# Editing a nanobody against a MORN repeat protein

The target is a MORN repeat variant from Saccharopolyspora.

Target sequence: MNEIRVDEDDTEMDETGRVFYQDEPFTGVTVEKARDGSVVSTYSYFAGYPDGPFKEWRSNDQPREEGTMRDGRPVGILREWHPHGQLATETEFDDHGSLIRKNSWTEDGTPD

Starting nanobody: QVQLQESGGGLVQPGGSLRLSCAASGFSFSKYSMYWVRQAPEKGLEWVSTIAIFFGATYYKDSVKGRFTVSRDNAKNTLYLQMNSLKPEDAAQYYCAKGPRRGLFAIIADDELAYRGQGTQVTVSS

The predicted pose of the binder on its target:
Amino acid sequence: MNEIRVDEDDTEMDETGRVFYQDEPFTGVTVEKARDGSVVSTYSYFAGYPDGPFKEWRSNDQPREEGTMRDGRPVGILREWHPHGQLATETEFDDHGSLIRKNSWTEDGTPD
Amino acid sequence: QVQLQESGGGLVQPGGSLRLSCAASGFSFSKYSMYWVRQAPEKGLEWVSTIAIFFGATYYKDSVKGRFTVSRDNAKNTLYLQMNSLKPEDAAQYYCAKGPRRGLFAIIADDELAYRGQGTQVTVSS
């Protein structure tokens, strides 16, 4: 038995951005689906704040963005993609959520 | 259903300031990253700024960084863009937009905006 996965539409968010499911701070994974049933995002939470992996997809099933959160802050490498699949950015954060470096590429893969 | 209404545009001299507003309804405003984009006569849509739902994180196109400030008031379902030190190249129709997705960091390519308002015109002339 592992993570609890719920439909993102069944969650609520307070003014601080804390996520609740059935009136409790949520620990688990939210799944957001488009109208055609395809998954457009998954986000991991601990006690209502982003903690763990997240992924987002474009409507054409291409990746849009992915990375990792800890205690509500980005850590490690966050990646974003152009439409059609070319990597667009890599942004590196330290363990406290501070930006270390960012690299960018154009739609044809040339360093920006 | 999603509705966005921009306001606050106008005519201003170079170096002047304007504050744009975007009233939102028909969706859970606080759950979405929000975006400002603009369109000048000879150009396509150009991303200007993003405000994410977590951490108060804001992102700006390089040419406006330090001059523009995006903010939101979730209690009023309103997005703002404070524009200072305006330049002629900032003249454009400005739109607020809700992307088709919930995002943490959304440096938006301009081809995927699902919803935007009717826009408000910013004119900068000497």
């Amino acid at each position: 038995m592992n993570e609890i996965r719920v439909d993102e539409d069944d969650t609520e968010m307070d003014e601080t951005g804390r996520v609740f499911y059935q009136d409790e701070p949520f620990t688990g994974v939210t799944v957001e689906k488009a109208r055609d049933g395809s998954v457009v995002s998954t986000y991991s939470y601990f006690a209502g704040y982003p903690d763990g992996p997240f992924k987002e997809w474009r409507s054409n099933d291409q990746p849009r963005e992915e990375g990792t959160m800890r205690d509500g802050r980005p850590v490690g490498i966050l990646r974003e993609w152009h439409p059609h699949g070319q990597l667009a950015t890599e942004t590196e954060f330290d363990d406290h959520g501070s930006l270390i470096r960012k690299n960018s590429w154009t739609e044809d893969g040339t360093p920006d | 259903q999603v509705q966005l209404q921009e306001s606050g545009g106008g005519l201003v001299q170079p170096g002047g300031s304007l504050r744009l507003s975007c009233a939102a309804s028909g969706f859970s405003f606080s759950k979405y990253s929000m975006y400002w984009v603009r369109q000048a006569p000879e150009k396509g849509l150009e991303w200007v700024s993003t405000i994410a739902i977590f951490f108060g994180a804001t992102y700006y196109k390089d040419s406006v960084k330090g001059r523009f400030t995006v903010s939101r008031d979730n209690a009023k379902n309103t997005l703002y863009l404070q524009m200072n030190s305006l330049k002629p190249e900032d003249a454009a129709q400005y739109y607020c937009a809700k992307g088709p997705r919930r995002g943490l960091f959304a440096i938006i390519a301009d081809d995927e905006l699902a919803y935007r308002g009717q826009g408000t015109q910013v004119t900068v002339s000497s």

Every structure and outcome here reflects how a prediction model sees the interface, and none comes from an experiment.

Round 1. Problem: What does Lys31Leu + Phe55His + Gly103Arg do to the starting nanobody? Solution: Predicted binding is stronger. In the binder's CDR3, Gly103 offers only a backbone hydrogen bond to target Glu56, whereas Arg103 forms salt bridges with Glu56 and Glu65, despite the target's nearby Arg64. In CDR2, His55 keeps the packing against target Arg73 and adds a hydrogen bond to the Asp71 backbone. In CDR1, Leu31 trades target Thr11 and Glu12 for Glu15. The charge pairing plausibly helps, but the pose also shifts and no edit is tested alone. This design becomes the parent sequence.

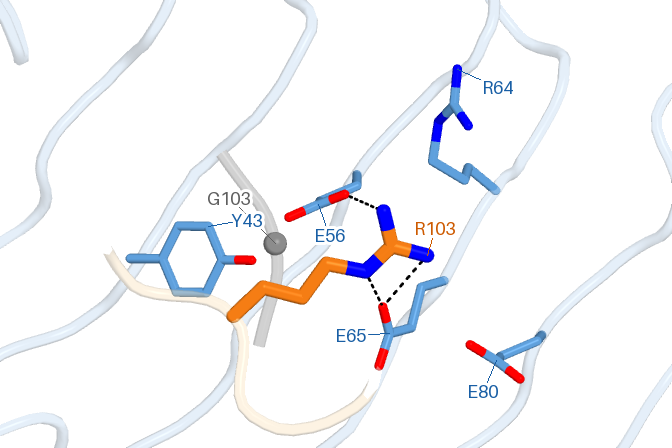
Gly103Arg, with the old residue in gray, the new one in orange, and target residues including Glu56, Arg64 and Glu65 in blue. Throughout, dashed lines are the polar contacts of just the one model drawn; the text follows the consensus of the predictions, so the two can differ.

Round 2. Problem: How does Arg102Leu fare alone? Solution: It ranks far worse, and the model cannot place the binder with confidence. In CDR3, Arg102 forms a salt bridge with target Glu8, hydrogen-bonds to Thr11 and rests against Met13. Leucine can supply packing but no polar side-chain contacts, which probably explains the loss.

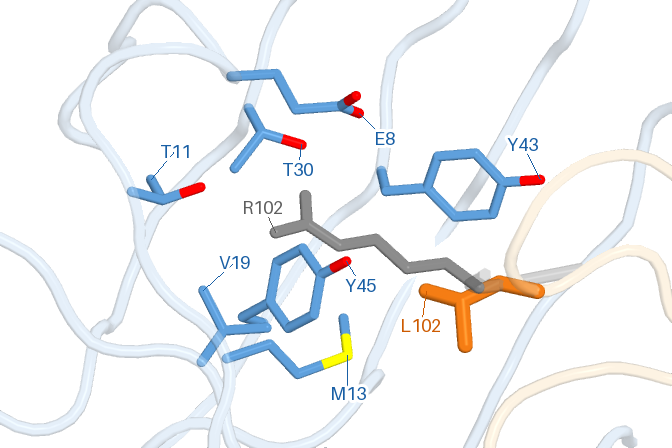
Arg102Leu beside target Glu8, Thr11 and Met13.

Round 3. Problem: What follows from Arg101Leu + Arg102Leu + Arg103Leu + Ala106Leu? Solution: The modelled interaction gets much weaker, with no reliable pose. The binder's arginines pair with target Glu8, Glu56 and Glu65, while Ala106 only grazes target Glu80. An uncharged, greasy loop seems a poor match for these acids, although Arg102Leu alone could account for the result.

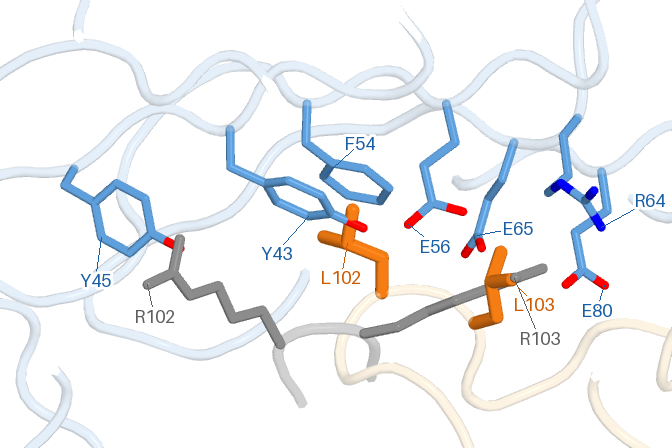
Arg102Leu + Arg103Leu laid onto the parent's pose, near target Tyr43, Glu56 and Glu65.

Round 4. Problem: Further along CDR3, what is the effect of Ile107Leu + Ile108Phe + Glu112Asp? Solution: The set is predicted to be harmful. In the parent, Ile107 lies against target Lys102, Ile108 skims target Glu80, and Glu112 pairs with target Arg64. The shorter aspartate might struggle to reach its partner, but without a dependable pose the cause stays open.

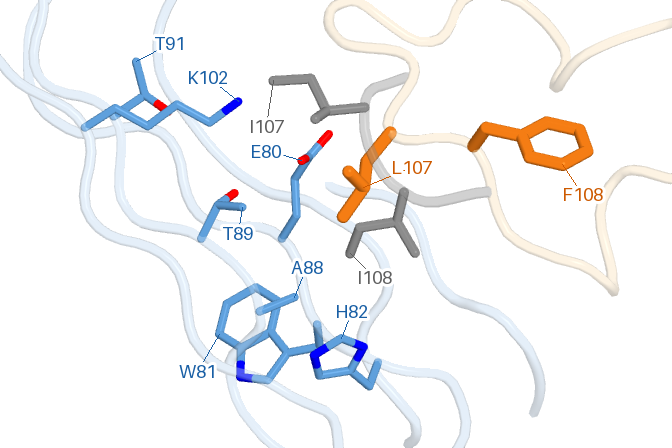
Ile107Leu + Ile108Phe near target Glu80, Thr91 and Lys102.

Round 5. Problem: What does the single edit Phe105Ser do? Solution: By the model, the nanobody is far less likely to bind, and its placement becomes uncertain. Phe105 in CDR3 sits against target Phe93. Serine is small and polar, so the likely cost is the hydrophobic contact that the ring supplies.

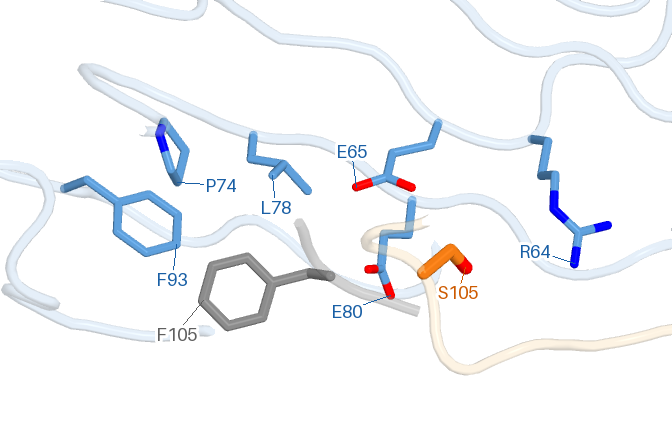
Phe105Ser with target Pro74, Leu78 and Phe93.

Round 6. Problem: How does Phe54Gln + Ile108Tyr + Asp110Trp compare with the parent sequence? Solution: It ranks far worse and finds no convincing pose. Binder Phe54, in CDR2, nestles among target Gly17, Tyr49, Pro50 and Gly72, and binder Asp110 pairs with target Arg58 and Arg64. Losing either the ring or the charge could hurt, as could the extra bulk at 108.

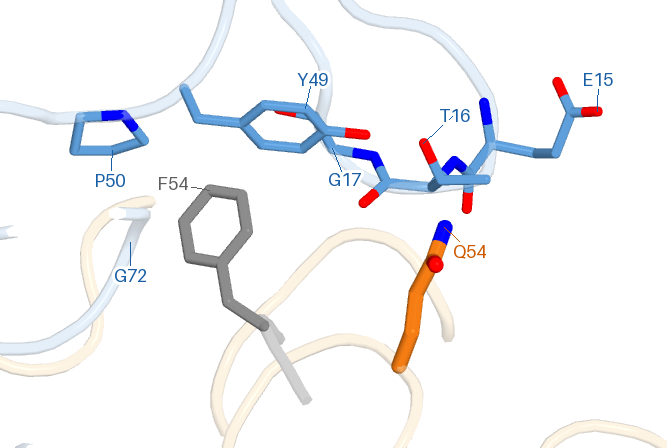
Phe54Gln laid onto the parent's pose, among target Gly17, Tyr49, Pro50 and Gly72.

Round 7. Problem: What happens with Arg102Leu + Arg103Trp + Phe105Arg? Solution: Predicted binding is much weaker, and the pose is unresolved. The binder gives up arginines that pair with target Glu8, Glu56 and Glu65, and puts a charge where a ring meets target Phe93. Since Arg102Leu is damaging alone, this says little about the other edits.

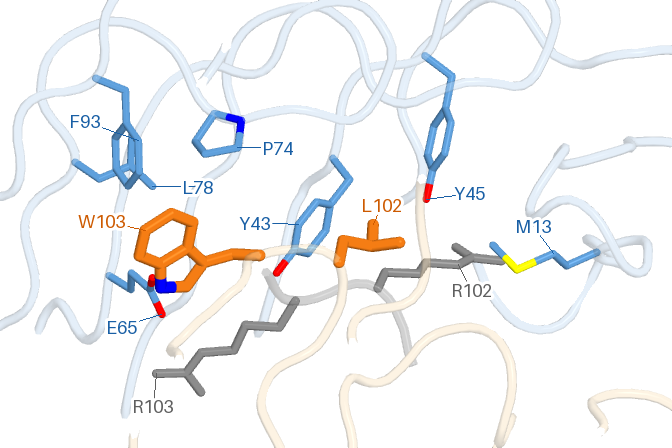
Arg102Leu + Arg103Trp near target Met13, Tyr43 and Glu65.

Round 8. Problem: Where does Phe54Ile + Leu104Ile + Ala106Ser + Ile108Glu land? Solution: It ranks worse, with no trustworthy pose. Isoleucine at binder position 54 stays hydrophobic but lacks the flat ring that meets target Tyr49 and Pro50. Of the other replaced residues, Leu104 touches target Pro74, while Ala106 and Ile108 hardly reach target Glu80. The lost ring is a reasonable suspect, though it is not isolated.

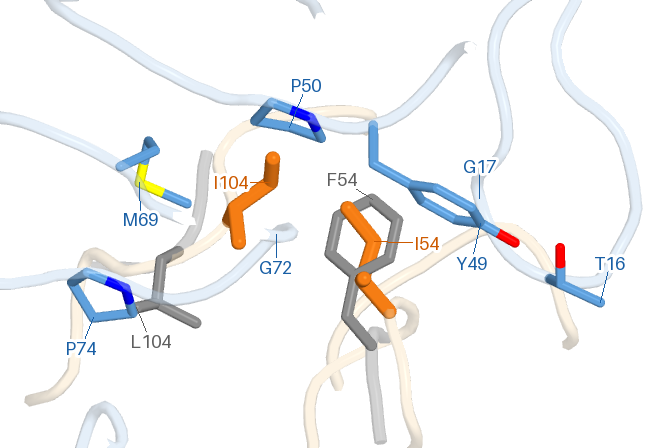
Phe54Ile + Leu104Ile with target Tyr49, Pro50 and Pro74.

Round 9. Problem: What about Phe54Tyr on its own? Solution: The modelled interaction gets stronger. Tyrosine preserves the ring's packing against target Gly17, Tyr49, Pro50 and Gly72, and adds a hydrogen bond to the Gly17 backbone. That bond, presumably from the new hydroxyl, appears to outweigh the one lost between binder Tyr59 and the backbone of target Gly97. The edit joins the parent sequence.

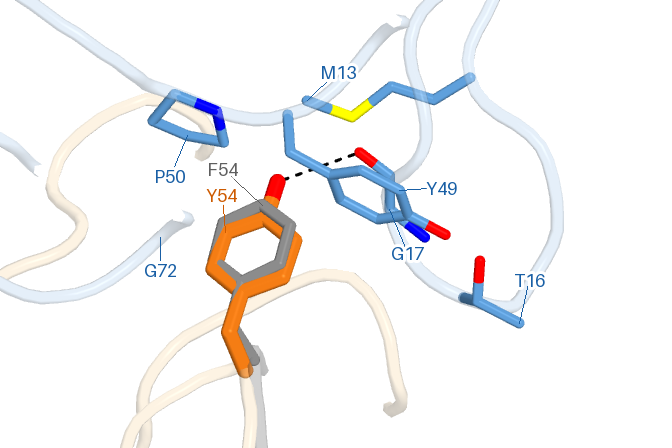
Phe54Tyr among target Gly17, Tyr49, Pro50 and Gly72.

Round 10. Problem: How does the model judge Ser30Glu + Tyr59Gln + Arg102Lys + Ile108Asn? Solution: It finds the variant far less likely to bind and cannot settle on a pose. In the parent, Ser30 hydrogen-bonds to the backbone of target Glu15, and Tyr59 leans on target Pro74 and Phe93. Binder Arg102 now engages target Glu8, Tyr43 and Tyr45. Lysine keeps the charge but lacks arginine's flat, hydrogen-bonding head, one of several possible costs here.

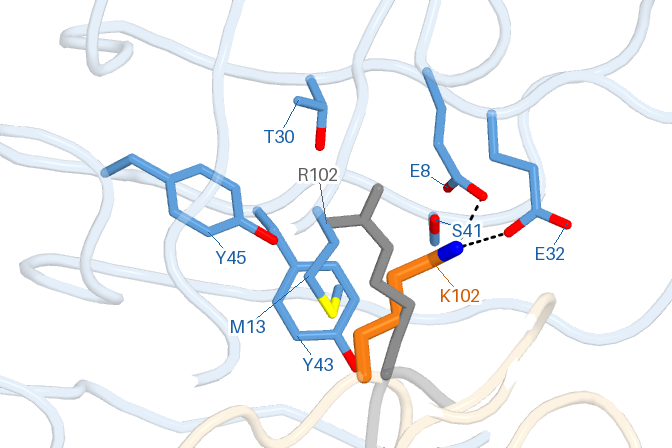
Arg102Lys beside target Glu8, Tyr43 and Tyr45.

Round 11. Problem: What comes of Ala57Arg + Ile107Arg + Ile108Thr + Glu112Asp? Solution: The combination is predicted to be very harmful. Binder Ala57 lies near target Arg73, and binder Ile107 contacts target Thr91 and Lys102, so both new arginines may face like charges. The parent's Ile108 and Glu112 make little or no contact. Repulsion is only an inference, because the variant has no reliable pose.

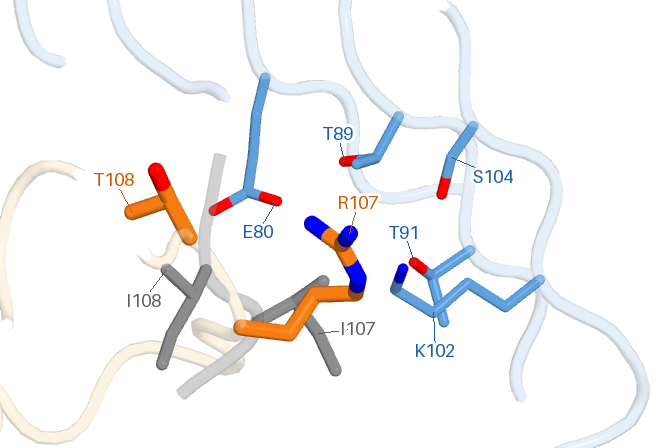
Ile107Arg + Ile108Thr laid onto the parent's pose, near target Glu80, Thr91 and Lys102.

Round 12. Problem: What does Arg101Lys + Arg102Leu + Asp110Tyr change? Solution: Predicted binding is weaker. The parent's Arg101 and Arg102 form salt bridges with target Glu8, and its Asp110 pairs with target Arg58 and touches Pro83. None of the replacements holds a lasting contact, not even the positive lysine. Lost charge pairing is a likely explanation.

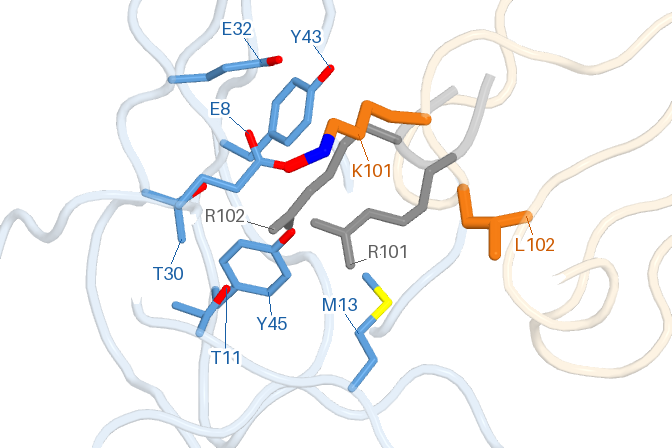
Arg101Lys + Arg102Leu near target Glu8, Tyr43 and Tyr45.

Round 13. Problem: How does His55Glu + Phe105Val + Ala109Arg + Asp111Glu fare? Solution: It ranks far worse, and its placement is unclear. Binder His55 hydrogen-bonds to target Arg73 and the Asp71 backbone, and a charged glutamate cannot act as a donor the way histidine can. Valine offers target Pro74 less surface than Phe105 does. The other edits enlarge the marginal Ala109 and lengthen Asp111, the partner of target Arg64, so the blame cannot be assigned.

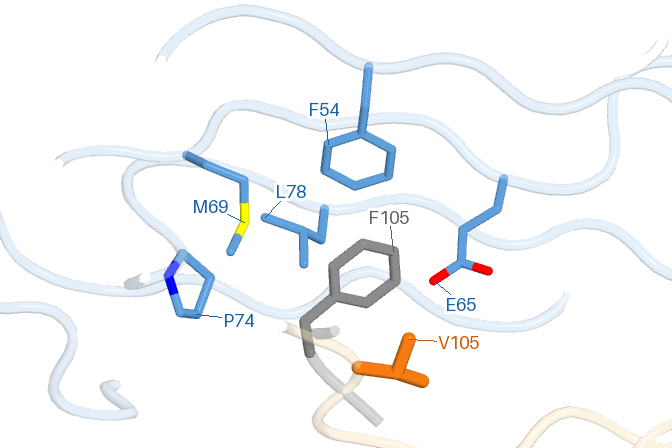
Phe105Val laid onto the parent's pose, with target Met69, Pro74 and Leu78.

Round 14. Problem: What is the effect of Tyr54Phe + Tyr59Asn + Ile107Tyr + Asp110Leu? Solution: The modelled interaction gets much weaker, leaving no credible pose. The binder loses its hydroxyl near target Gly17, its ring against Pro74 and Phe93, and its acid opposite Arg58, while adding bulk near Lys102. Earlier parents dock with phenylalanine at 54, so that reversal is unlikely to be the whole story.

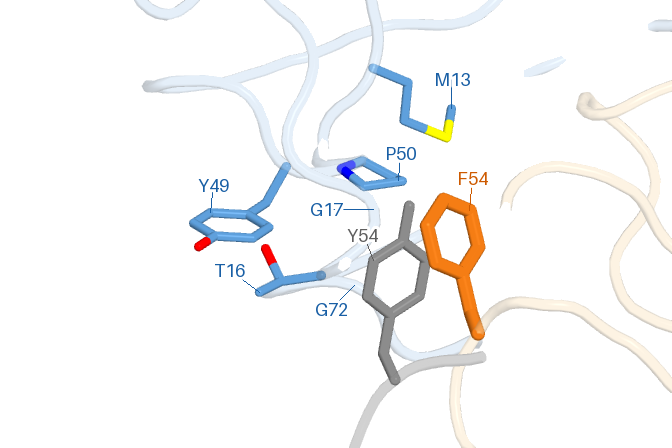
Tyr54Phe among target Gly17, Tyr49 and Pro50.

Round 15. Problem: What happens with Ala57Leu + Gly99Asp + Ala106Ser + Ile107Leu? Solution: Predicted binding is much stronger. Leu57 settles against target Arg73, which alanine scarcely reaches, and Ser106 gains a hydrogen bond to target Glu80. Leu107 stays against target Lys102, while Asp99 has no stable contact to explain any contribution. Elsewhere, binder His55 picks up target Gly72, binder Tyr59 gains target Gly97 and Leu99, and binder Trp47 leaves Lys102. Better CDR2 packing and the new hydroxyl may share the credit. All four edits enter the parent sequence.

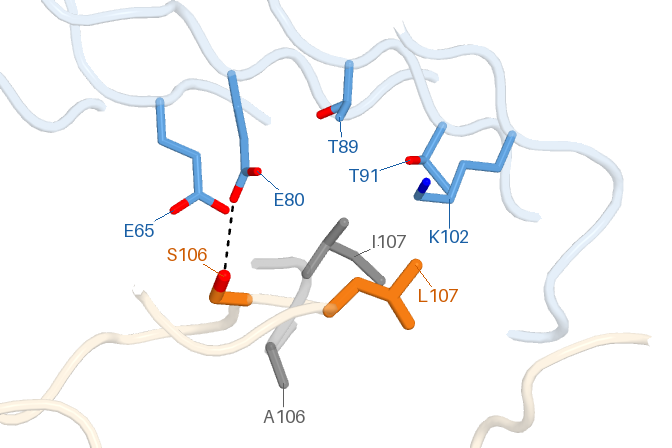
Ala106Ser + Ile107Leu near target Glu65, Glu80 and Lys102.

Round 16. Problem: Where does Leu104Ile + Ile108Glu + Asp111Pro land? Solution: It ranks better. Glu108 turns a glancing contact with target Lys102 into a salt bridge. Ile104 keeps the packing against target Tyr43, Pro50, Phe54 and Met69, drops Tyr45, and hydrogen-bonds through its backbone to Tyr43. Binder position 111 has no persistent contact before or after, while Ser106 gains a hydrogen bond to target Glu65. The new charge pair may help, though it is not isolated, and all three edits carry forward. Every edit from round 8 except Phe54Ile is now in the parent sequence, which strengthens the suspicion about that lost ring.

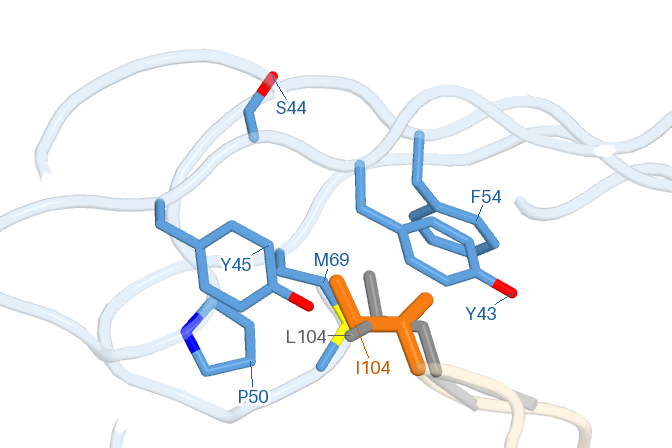
Leu104Ile with target Tyr43, Pro50, Phe54 and Met69.

Round 17. Problem: What does His55Ser + Leu57Tyr + Tyr59Trp do in CDR2? Solution: By the model, binding is far less likely, and no firm pose emerges. The parent's His55 and Leu57 both lie against target Arg73, while Tyr59 meets target Phe93, Leu99 and the Gly97 backbone. Serine may be too short to replace histidine, and the larger rings may not fit.

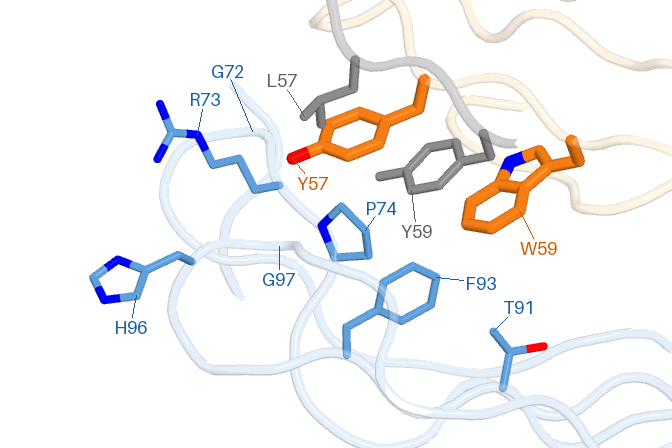
Leu57Tyr + Tyr59Trp near target Arg73, Phe93 and Gly97.

The best design comes from round 16 and also carries the edits of rounds 1, 9 and 15. It ranks far better than the start, and its predicted interface is confident.

Final nanobody: QVQLQESGGGLVQPGGSLRLSCAASGFSFSLYSMYWVRQAPEKGLEWVSTIAIYHGLTYYKDSVKGRFTVSRDNAKNTLYLQMNSLKPEDAAQYYCAKDPRRRIFSLEADPELAYRGQGTQVTVSS

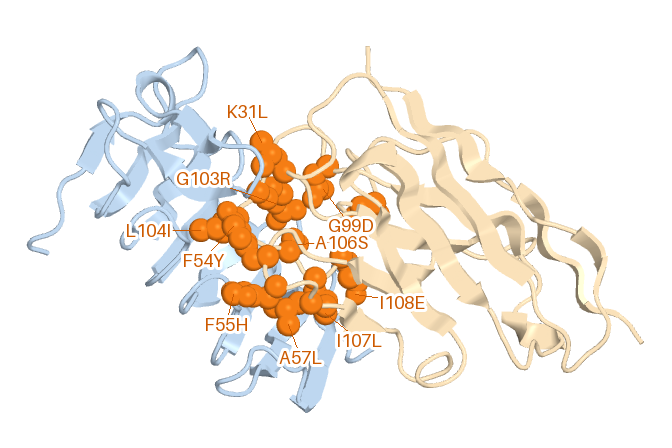
The final complex, with the target in pale blue, the binder in pale orange, and side chains that differ from the start as orange spheres.

What does this target want from a binder? In CDR3, the predictions favor matched charges: Arg101 and Arg103 facing target Glu32, Glu56 and Glu65, with Glu108 and Asp110 opposite target Lys102 and Arg64. They also favor keeping Arg102. Every variant that replaces it ranks worse, although in the final model it only rests against target Met13. Between these charges, the favored residues are a hydrophobic Ile104 against target Tyr43 and Met69, an aromatic Phe105 against target Pro74, Leu78 and Phe93, a small polar Ser106, and an aliphatic Leu107.

In CDR2, the predictions favor rings that both pack and hydrogen-bond to the target's loop backbones, namely Tyr54, His55 and Tyr59, with Leu57 beside target Arg73. The evidence is cleanest for binder Tyr54, Arg102 and Phe105, where single edits isolate the effect. The model's results argue against replacing the CDR3 arginines with hydrophobic residues, removing the rings at binder positions 54 and 105, and, more tentatively, adding positive charge beside target Arg73 or Lys102.